Q: The target is a VRR-NUC domain-containing protein from Candidatus Scalindua sp.: MKVEKNKLILSEAEIQHQIMEYLALIPKVVPKFWRQNTGAMKIEDRFIKFGETGTSDILGYMNDGKILAIEVKRPGENPTPEQLKFLRGIHKANGIAIIARRIEDVNMRLKMAGYLK

The starting binder is a nanobody: QVQLQESGGGSVQAGGSLKLSCAASGRTSSIDIMGWFRQAPGQDREFVATITRSGLTKYADSVKGRFTISRDNAKNTGYLQMNSLKPEDTAVYYCAAMNVRYGGGYDYFEYWGQGTQVTVSS

Co-folded model of the target and the binder:
Amino acid sequence: MKVEKNKLILSEAEIQHQIMEYLALIPKVVPKFWRQNTGAMKIEDRFIKFGETGTSDILGYMNDGKILAIEVKRPGENPTPEQLKFLRGIHKANGIAIIARRIEDVNMRLKMAGYLK
Amino acid sequence: QVQLQESGGGSVQAGGSLKLSCAASGRTSSIDIMGWFRQAPGQDREFVATITRSGLTKYADSVKGRFTISRDNAKNTGYLQMNSLKPEDTAVYYCAAMNVRYGGGYDYFEYWGQGTQVTVSS
């Protein structure tokens, strides 16, 4: 946790970790979740990409089998076009697609979808 | 490697209180979630409470309002304050811990203590 200009500011990685901890408290709603690794690696003066561009930071599945995808952002930041395209694909496939800047964004979205009371 | 050691168990009369402690040692930076489970004779192990490093909690319905889970991250110790104890709370209480760095789900806890007996007499 980082304090800057008399404010508490969380990095994207810190927000992601907090959301992961939250999901671990509701295994009957989200039976499985994992951190999705994507990126690029330099090998002998070339870059090798791995993972699909735009894939959400956290993937999992709901207790009814629907795919869960959570794209994590800091406050004031927005998903890239590729990240939005991935989330729209999840939504179109009847999955649960979330853009989250804090735990409450995830909790509220799951409540609205009828998974939490 | 993480080792968990419970303490604070014992016998009390119904309506009484006990506070359990769970001291963690080893690679304690890998502990994200601490939890308490219990097992009464002839019954399956039962979820009691969990707490995240940031302080989010969840309780079993049977203990909500009577039990309070807490943790001191600086001391790597978790606690379970048990108030208004009932004979049906009699069980061996286990401390458990898990890491969520790469994922999670399905009440999976990687590290377990050996348990401490709590007996509540009517």
């Amino acid at each position: 946790m980082k304090v800057e200009k008399n404010k508490l500011i969380l990095s994207e990685a810190e927000i992601q970790h907090q959301i992961m901890e939250y999901l671990a408290l509701i295994p009957k709603v989200v039976p499985k979740f994992w951190r999705q690794n994507t990126g690029a690696m330099k090998i002998e003066d070339r870059f090798i990409k791995f993972g699909e561009t735009g894939t959400s930071d956290i993937l999992g599945y709901m207790n009814d089998g629907k795919i869960l995808a959570i794209e994590v952002k800091r406050p004031g930041e927005n998903p890239t076009p590729e990240q939005l395209k991935f989330l729209r694909g999840i939504h179109k496939a009847n999955g649960i697609a979330i853009i989250a800047r804090r735990i409450e964004d995830v909790n509220m979205r799951l409540k609205m979808a009828g998974y939490l009371k | 490697q993480v080792q968990l050691q419970e303490s604070g168990g014992g016998s009390v009369q119904a309506g009484g209180s006990l506070k359990l402690s769970c001291a963690a040692s080893g690679r304690t930076s890998s502990i994200d979630i601490m939890g308490w489970f219990r097992q009464a004779p002839g019954q399956d192990r039962e979820f009691v409470a969990t707490i995240t490093r940031s302080g989010l909690t969840k309780y079993a319905d049977s203990v909500k309002g009577r039990f309070t889970i807490s943790r001191d991250n600086a001391k790597n110790t978790g606690y379970l304050q048990m108030n208004s104890l009932k004979p049906e709370d009699t069980a061996v209480y286990y401390c458990a811990a898990m890491n969520v760095r790469y994922g999670g789900g399905y009440d999976y806890f990687e590290y377990w203590g050996q348990g401490t007996q709590v007996t509540v007499s009517s």

Where do they meet?

A: The target offers a helix spanning His17 to Leu25, a loop containing Pro27 and Pro31, and a strand from Lys32 to Arg35. The binder's CDR1 and CDR2 lie against the helix, while CDR3 also runs along the strand. Numbering is sequential along each chain, without an antibody scheme. All structures and all verdicts on binding are computed, not measured.

Q: Which direction does affinity move with Val100Tyr + Asp107Tyr?

A: Sharply downward in the prediction, with no reliable pose. In CDR3, Val100 sits against target Met20 and Glu21, and Asp107 grazes target Pro27. A tyrosine ring may crowd either spot.

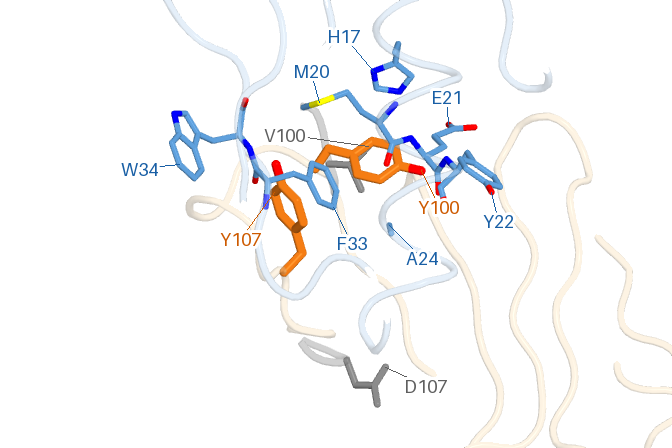
Val100Tyr + Asp107Tyr near target Met20, Glu21 and Ala24, with old side chains gray, new ones orange and target residues blue. Here and below, any dashes link polar atoms that lie close in one sampled model; only those that persist from model to model count as bonds in the text.

Q: How does Ile33Asp + Tyr106Asp look for binding?

A: Poor; predicted binding deteriorates greatly and the pose becomes uncertain. CDR1's Ile33 rests on target Glu21 and Ala24, and CDR3's Tyr106 makes a backbone hydrogen bond with target Pro31. Aspartate at 33 would replace hydrophobic packing with a charge that Glu21 probably repels.

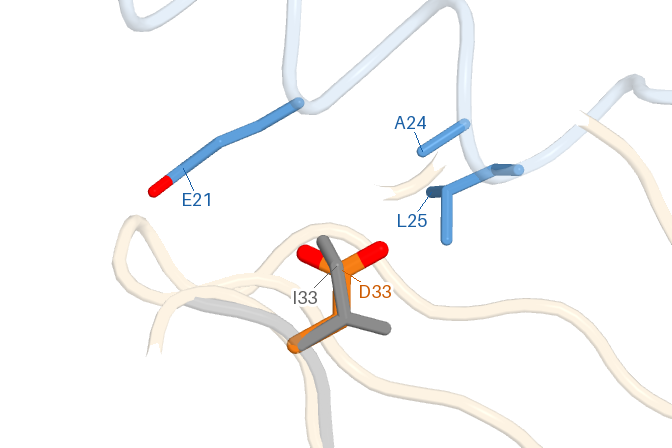
Ile33Asp beside target Glu21, Ala24 and Leu25.

Q: Should Tyr102Leu + Gly105Asp be considered a gain-of-binding variant?

A: No, it is predicted to lose binding heavily and has no dependable pose. CDR3's Tyr102 lies against target Arg35 and pairs with its backbone, while Gly105 skims the target's loop and strand. Losing the flat ring or partly burying an acid could each be costly.

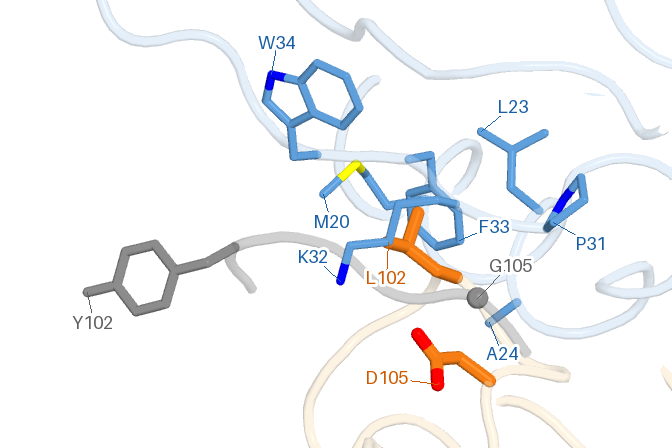
Tyr102Leu + Gly105Asp near target Pro31, Lys32, Phe33 and Trp34.

Q: Does Gly105Tyr + Tyr106Val gain or lose affinity compared with the running best?

A: It loses predicted affinity. Tyr105 packs against target Lys32, but Val106 lacks the backbone bond to Pro31. Binder Arg53 and Ser54 gain hydrogen bonds to target Glu21, while binder Asp32 and Ile33 lose their helix packing, suggesting an unhelpful shift in pose.

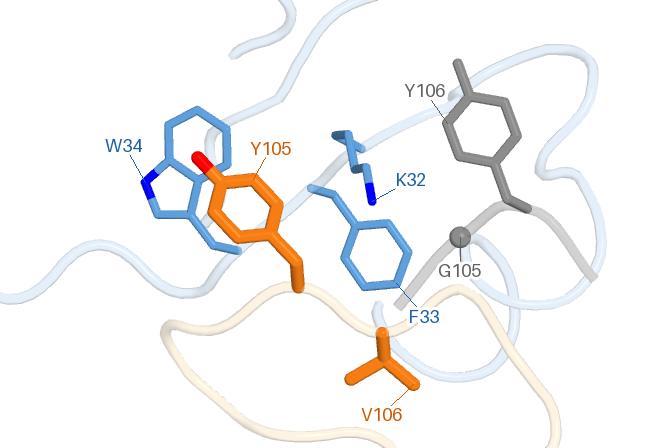
Gly105Tyr + Tyr106Val by target Lys32, Phe33 and Trp34.

Q: What is the binding consequence of Tyr102Trp + Gly103Ile + Tyr106Val?

A: Greatly reduced binding is predicted, with no trustworthy pose. CDR3's Gly103 lies close to target Met20, Phe33 and Trp34, where isoleucine may not fit. The other mutations alter residues that bond to the backbones of Arg35 and Pro31, so blame cannot be assigned.

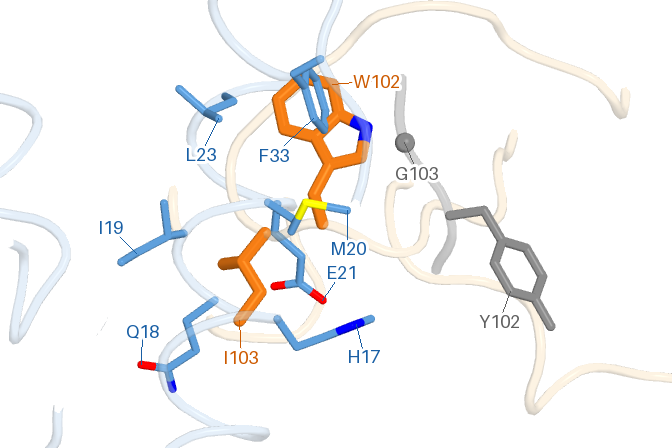
Tyr102Trp + Gly103Ile near target Met20, Leu23 and Phe33.

Q: If Lys58Ala + Tyr106Ala + Asp107Gly were made, would binding suffer?

A: Yes, badly, according to the model, which cannot settle on a pose. CDR2's Lys58 hydrogen-bonds to the backbone of target Leu25, which alanine's side chain cannot do. The other mutations shrink CDR3 residues beside target Pro31 and Pro27, and glycine may loosen that loop.

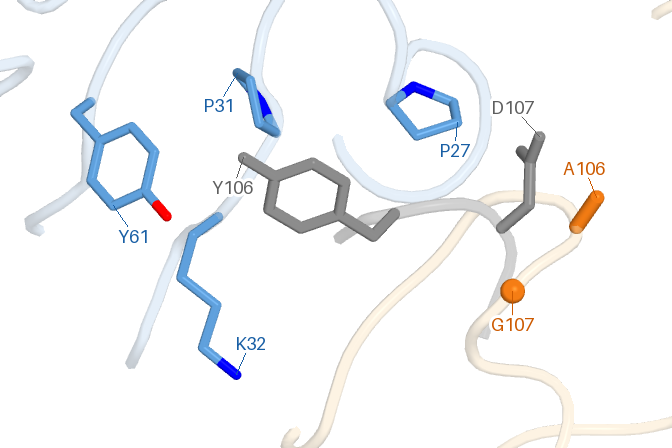
Tyr106Ala + Asp107Gly near target Pro27, Pro31 and Lys32.

Q: Which way does affinity move with Lys58Ala + Tyr106Ala?

A: Upward in the prediction, making this the running best. Ala58 trades the hydrogen bond for nonpolar contact with target Leu25, and binder Leu56 joins it there. Ala106 keeps the backbone bond to Pro31, which evidently needs no ring. The previous trial differs only by Asp107Gly, so that mutation accounts for its predicted loss.

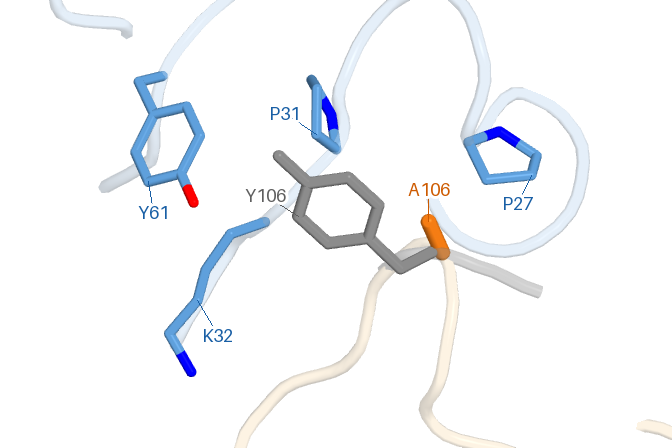
Tyr106Ala near target Pro27, Pro31, Lys32 and Tyr61.

Q: How does Tyr102Phe + Gly105Ser look?

A: Poor; modelled binding declines. Phe102 retains the backbone bond to target Arg35 and packs against it, Ser105 hydrogen-bonds to target Lys32, and Ala106 gains contact with Pro31. Binder Arg101 is also no longer near the like charge of Arg35. These changes look helpful, so the contacts leave the decline unexplained.

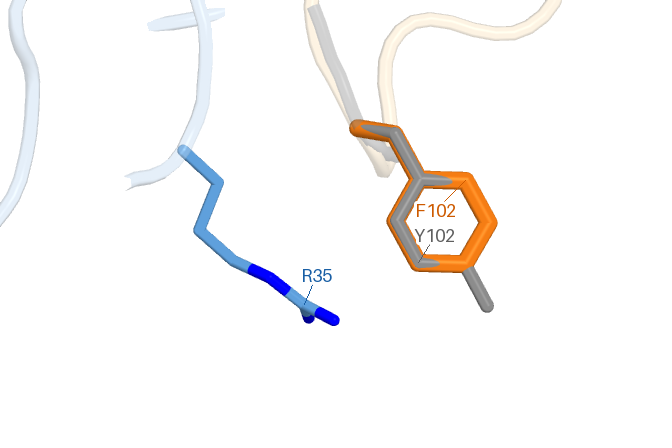
Tyr102Phe beside target Arg35.

Q: Is Thr52Lys + Ser54Asn a gain-of-binding variant?

A: No, the model predicts a large loss and gives no firm pose. In CDR2, Thr52 nestles against target Glu21 and Leu25, with Ser54 just reaching Glu21. Lysine complements the glutamate's charge but may be too long for the space.

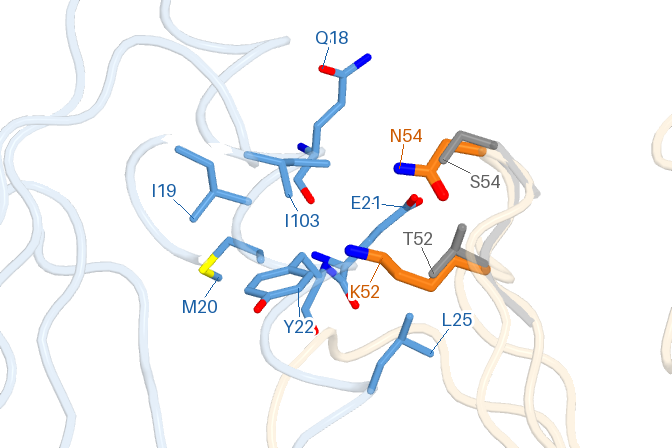
Thr52Lys + Ser54Asn near target Glu21, Tyr22 and Leu25.

Q: Does Asp32Asn + Tyr108Phe gain or lose affinity?

A: It loses a great deal of predicted affinity, and its placement is uncertain. CDR1's Asp32 hydrogen-bonds to target His17 but sits near the like-charged Glu21. CDR3's Tyr108 both packs against and hydrogen-bonds to target Lys32. Removing Asp32's charge and Tyr108's hydroxyl may cost more in polar contacts than it relieves in repulsion.

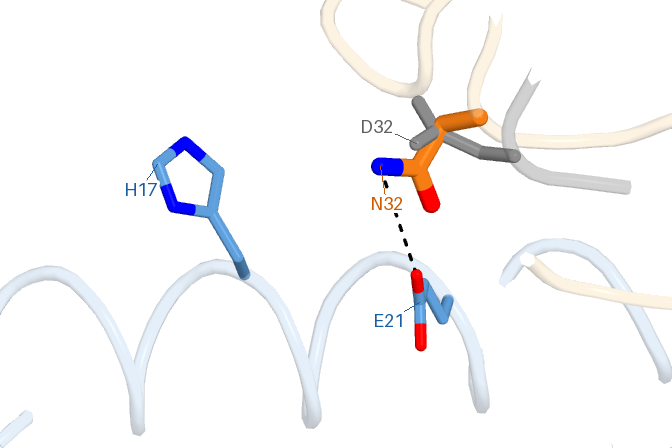
Asp32Asn beside target His17 and Glu21.

Q: What does Met98Lys + Gly105Tyr + Glu110Pro do to binding?

A: Enhanced binding is predicted, and this becomes the running best. Tyr105 packs against target Lys32, plausibly laying its ring along the lysine's carbon chain. Ala106 gains packing with target Pro27 and Phe33, and Asp107 with Pro27, although Ala58 loses its hold on Leu25.

Met98 only grazed target Ala24, and neither Lys98 nor Pro110 makes steady contact, so any effect of theirs may come through CDR3's shape. Tyr105 cannot take sole credit, especially as it accompanied a predicted loss when paired with Val106.

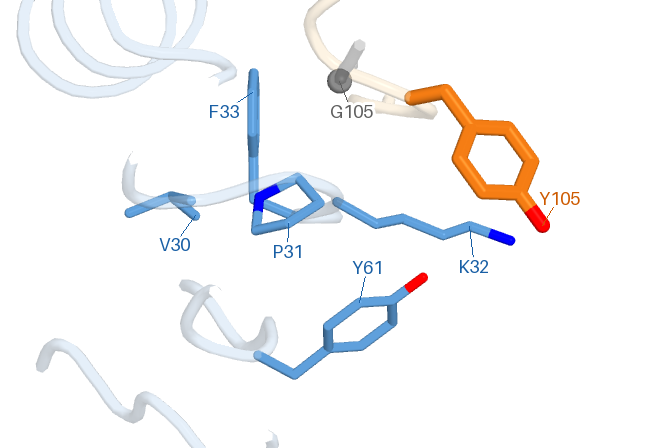
Gly105Tyr near target Pro31, Lys32, Phe33 and Tyr61.

Q: Would binding suffer with Asp32Asn + Ile33Arg + Gly104Glu?

A: Yes, severely in the prediction, and no convincing pose emerges. Binder Asp32 and Ile33 hold the helix at His17, Glu21 and Ala24, while CDR3's Gly104 pairs with the backbone of target Phe33. Long, charged side chains at 33 and 104 probably suit such close contacts poorly.

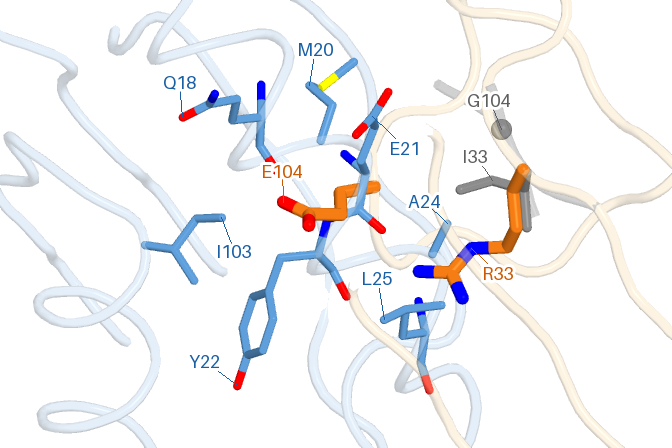
Gly104Glu + Ile33Arg near target Met20, Glu21, Ala24 and Leu25.

Q: Where does affinity go with Ala58Leu + Val100Asn + Tyr102Ile?

A: Far downward, as modelled. Leu58 reaches target Leu25. Asn100 swaps valine's helix packing for a hydrogen bond to Met20's backbone and contact with Phe33. Ile102 keeps the backbone bond to Arg35 but no longer packs against it. Binder Thr52 and Ser54 gain hydrogen bonds to Glu21, while binder Asp32 leaves His17 and Glu21. The new bonds apparently do not repay what is lost.

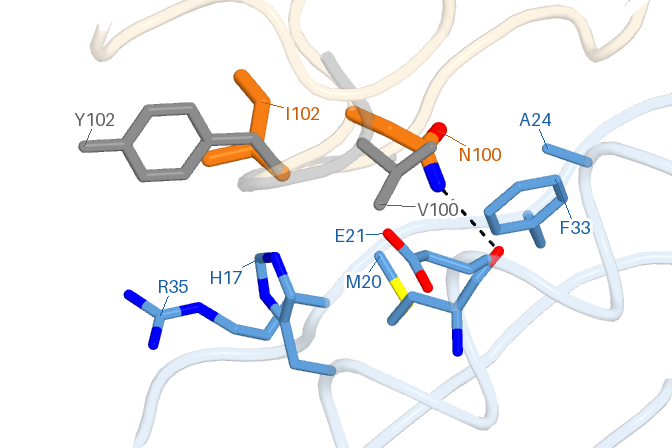
Val100Asn + Tyr102Ile near target Met20, Glu21, Phe33 and Arg35.

Q: How does Ile33Thr + Ser54Trp + Tyr105Arg look for binding?

A: Very poor in the model, with the pose left in doubt. Threonine offers target Glu21 and Ala24 less nonpolar surface than Ile33 does, and tryptophan adds bulk beside Glu21. Arg105 would replace the ring on target Lys32 with a like charge. Any of these could contribute.

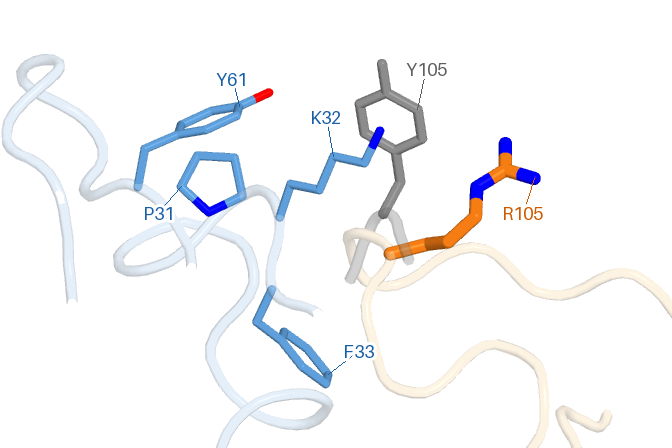
Tyr105Arg near target Pro31, Lys32, Phe33 and Tyr61.

Q: Should Gly104Ile + Tyr105Met count as a gain-of-binding variant?

A: No, it is predicted to lose much binding. Ile104 keeps the backbone bond to target Phe33 and adds packing there, while Met105 still lies against Lys32. The contacts do not explain this, though strain from replacing glycine or the missing ring might.

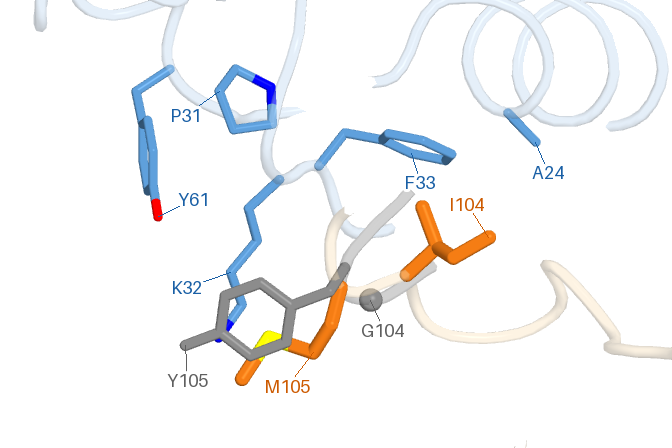
Gly104Ile + Tyr105Met near target Ala24, Lys32 and Phe33.

Q: Does Asp32Asn + Tyr102Ser + Gly103Pro gain or lose affinity?

A: It loses predicted affinity by a wide margin and lacks a reliable pose. Asn32 removes the charge beside target His17, and serine cannot cover Arg35 as tyrosine does. Proline at 103 restricts the backbone between two residues that pair with the target's strand, which may upset that pairing.

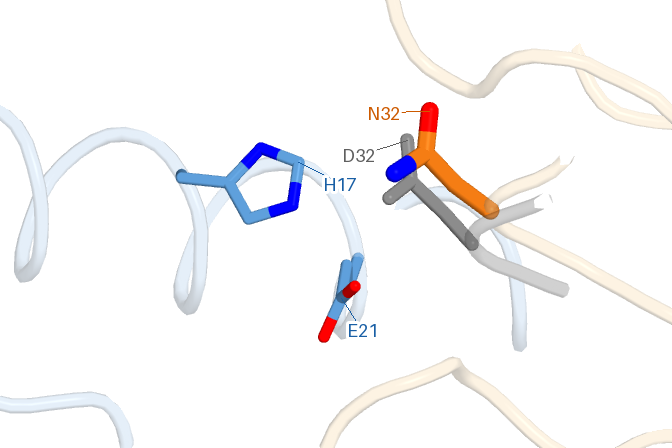
Asp32Asn next to target His17 and Glu21.

Q: What is the consequence of Ser54Thr + Val100Ser?

A: Much reduced binding is expected, and the pose is unresolved. Thr54 adds a methyl group near target Glu21, while Ser100 removes nonpolar surface from against Met20 and Glu21. Together with the tyrosine and asparagine variants, this suggests that position 100 prefers a compact hydrophobic residue, although it never changes alone.

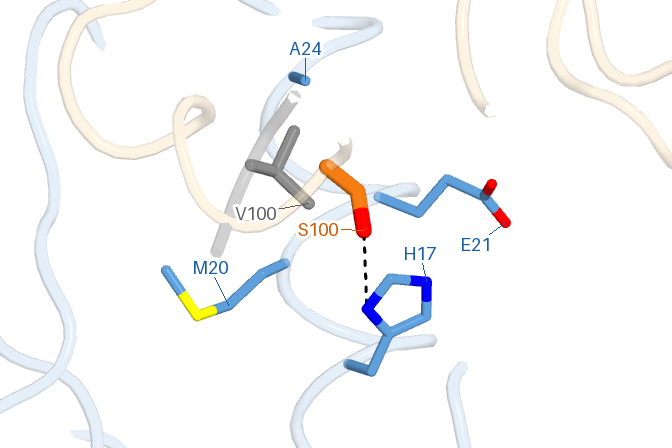
Val100Ser near target His17, Met20, Glu21 and Ala24.

Q: If Thr50Val + Thr52Asn + Gly104Arg were made, would binding suffer?

A: Yes, a steep drop is predicted, with no credible pose. CDR2's Thr50 brushes target Leu25, and Thr52 packs against Leu25 and Glu21, a fit that the more polar asparagine may spoil. Arg104 would bring bulk to the backbone pairing with Phe33 and positive charge near target Lys32.

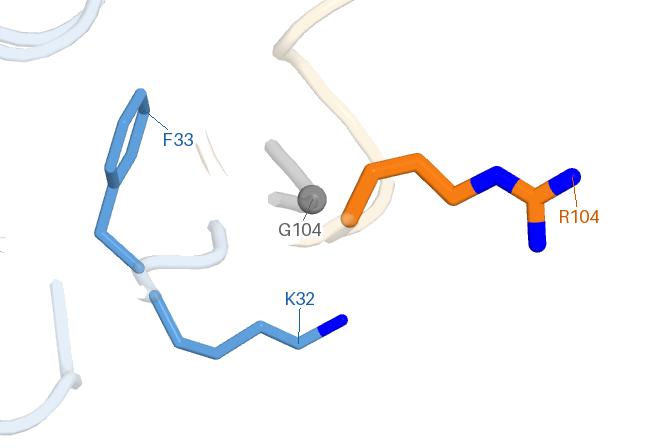
Gly104Arg beside target Lys32 and Phe33.

Q: Which design is best overall?

A: The one carrying Lys58Ala + Met98Lys + Gly105Tyr + Tyr106Ala + Glu110Pro. It is predicted to bind far better than the start, and its interface is modelled with confidence.

Its sequence is: QVQLQESGGGSVQAGGSLKLSCAASGRTSSIDIMGWFRQAPGQDREFVATITRSGLTAYADSVKGRFTISRDNAKNTGYLQMNSLKPEDTAVYYCAAKNVRYGGYADYFPYWGQGTQVTVSS

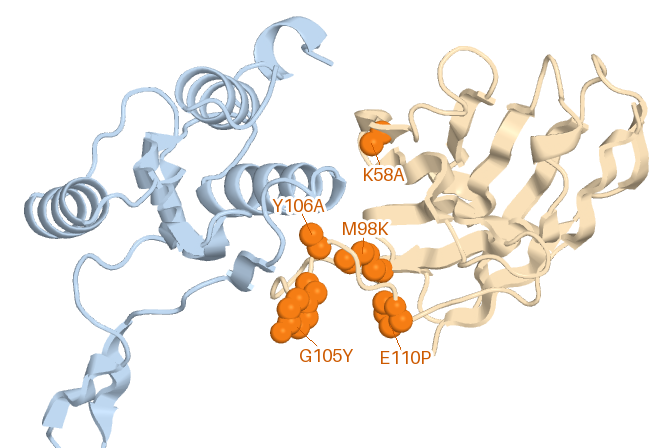
The final complex, with the target pale blue, the binder pale orange and side chains that differ from the start as orange spheres.

Q: What does this target want from a binder?

A: Along the target's helix, the predictions favor Asp32 bonding to His17, compact Ile33, Thr52 and Val100 fitting around Met20, Glu21, Ala24 and Leu25, and Leu56 against Tyr22.

Along the strand and loop, they favor backbone hydrogen bonds from binder positions 102, 104 and 106 to target Arg35, Phe33 and Pro31. The preferred side chains are tyrosine at 102 against Arg35, glycines at 103 and 104, tyrosine at 105 against Lys32, and a small alanine at 106, with Asp107 retained beside Pro27.

They disfavor glycine at 107 most clearly. More tentatively, since those mutations come in combinations, they disfavor neutralizing Asp32, putting bulky or more polar side chains into the snug helix contacts, and replacing Gly103 or Gly104. Extra hydrogen bonds or packing do not by themselves ensure better predicted binding.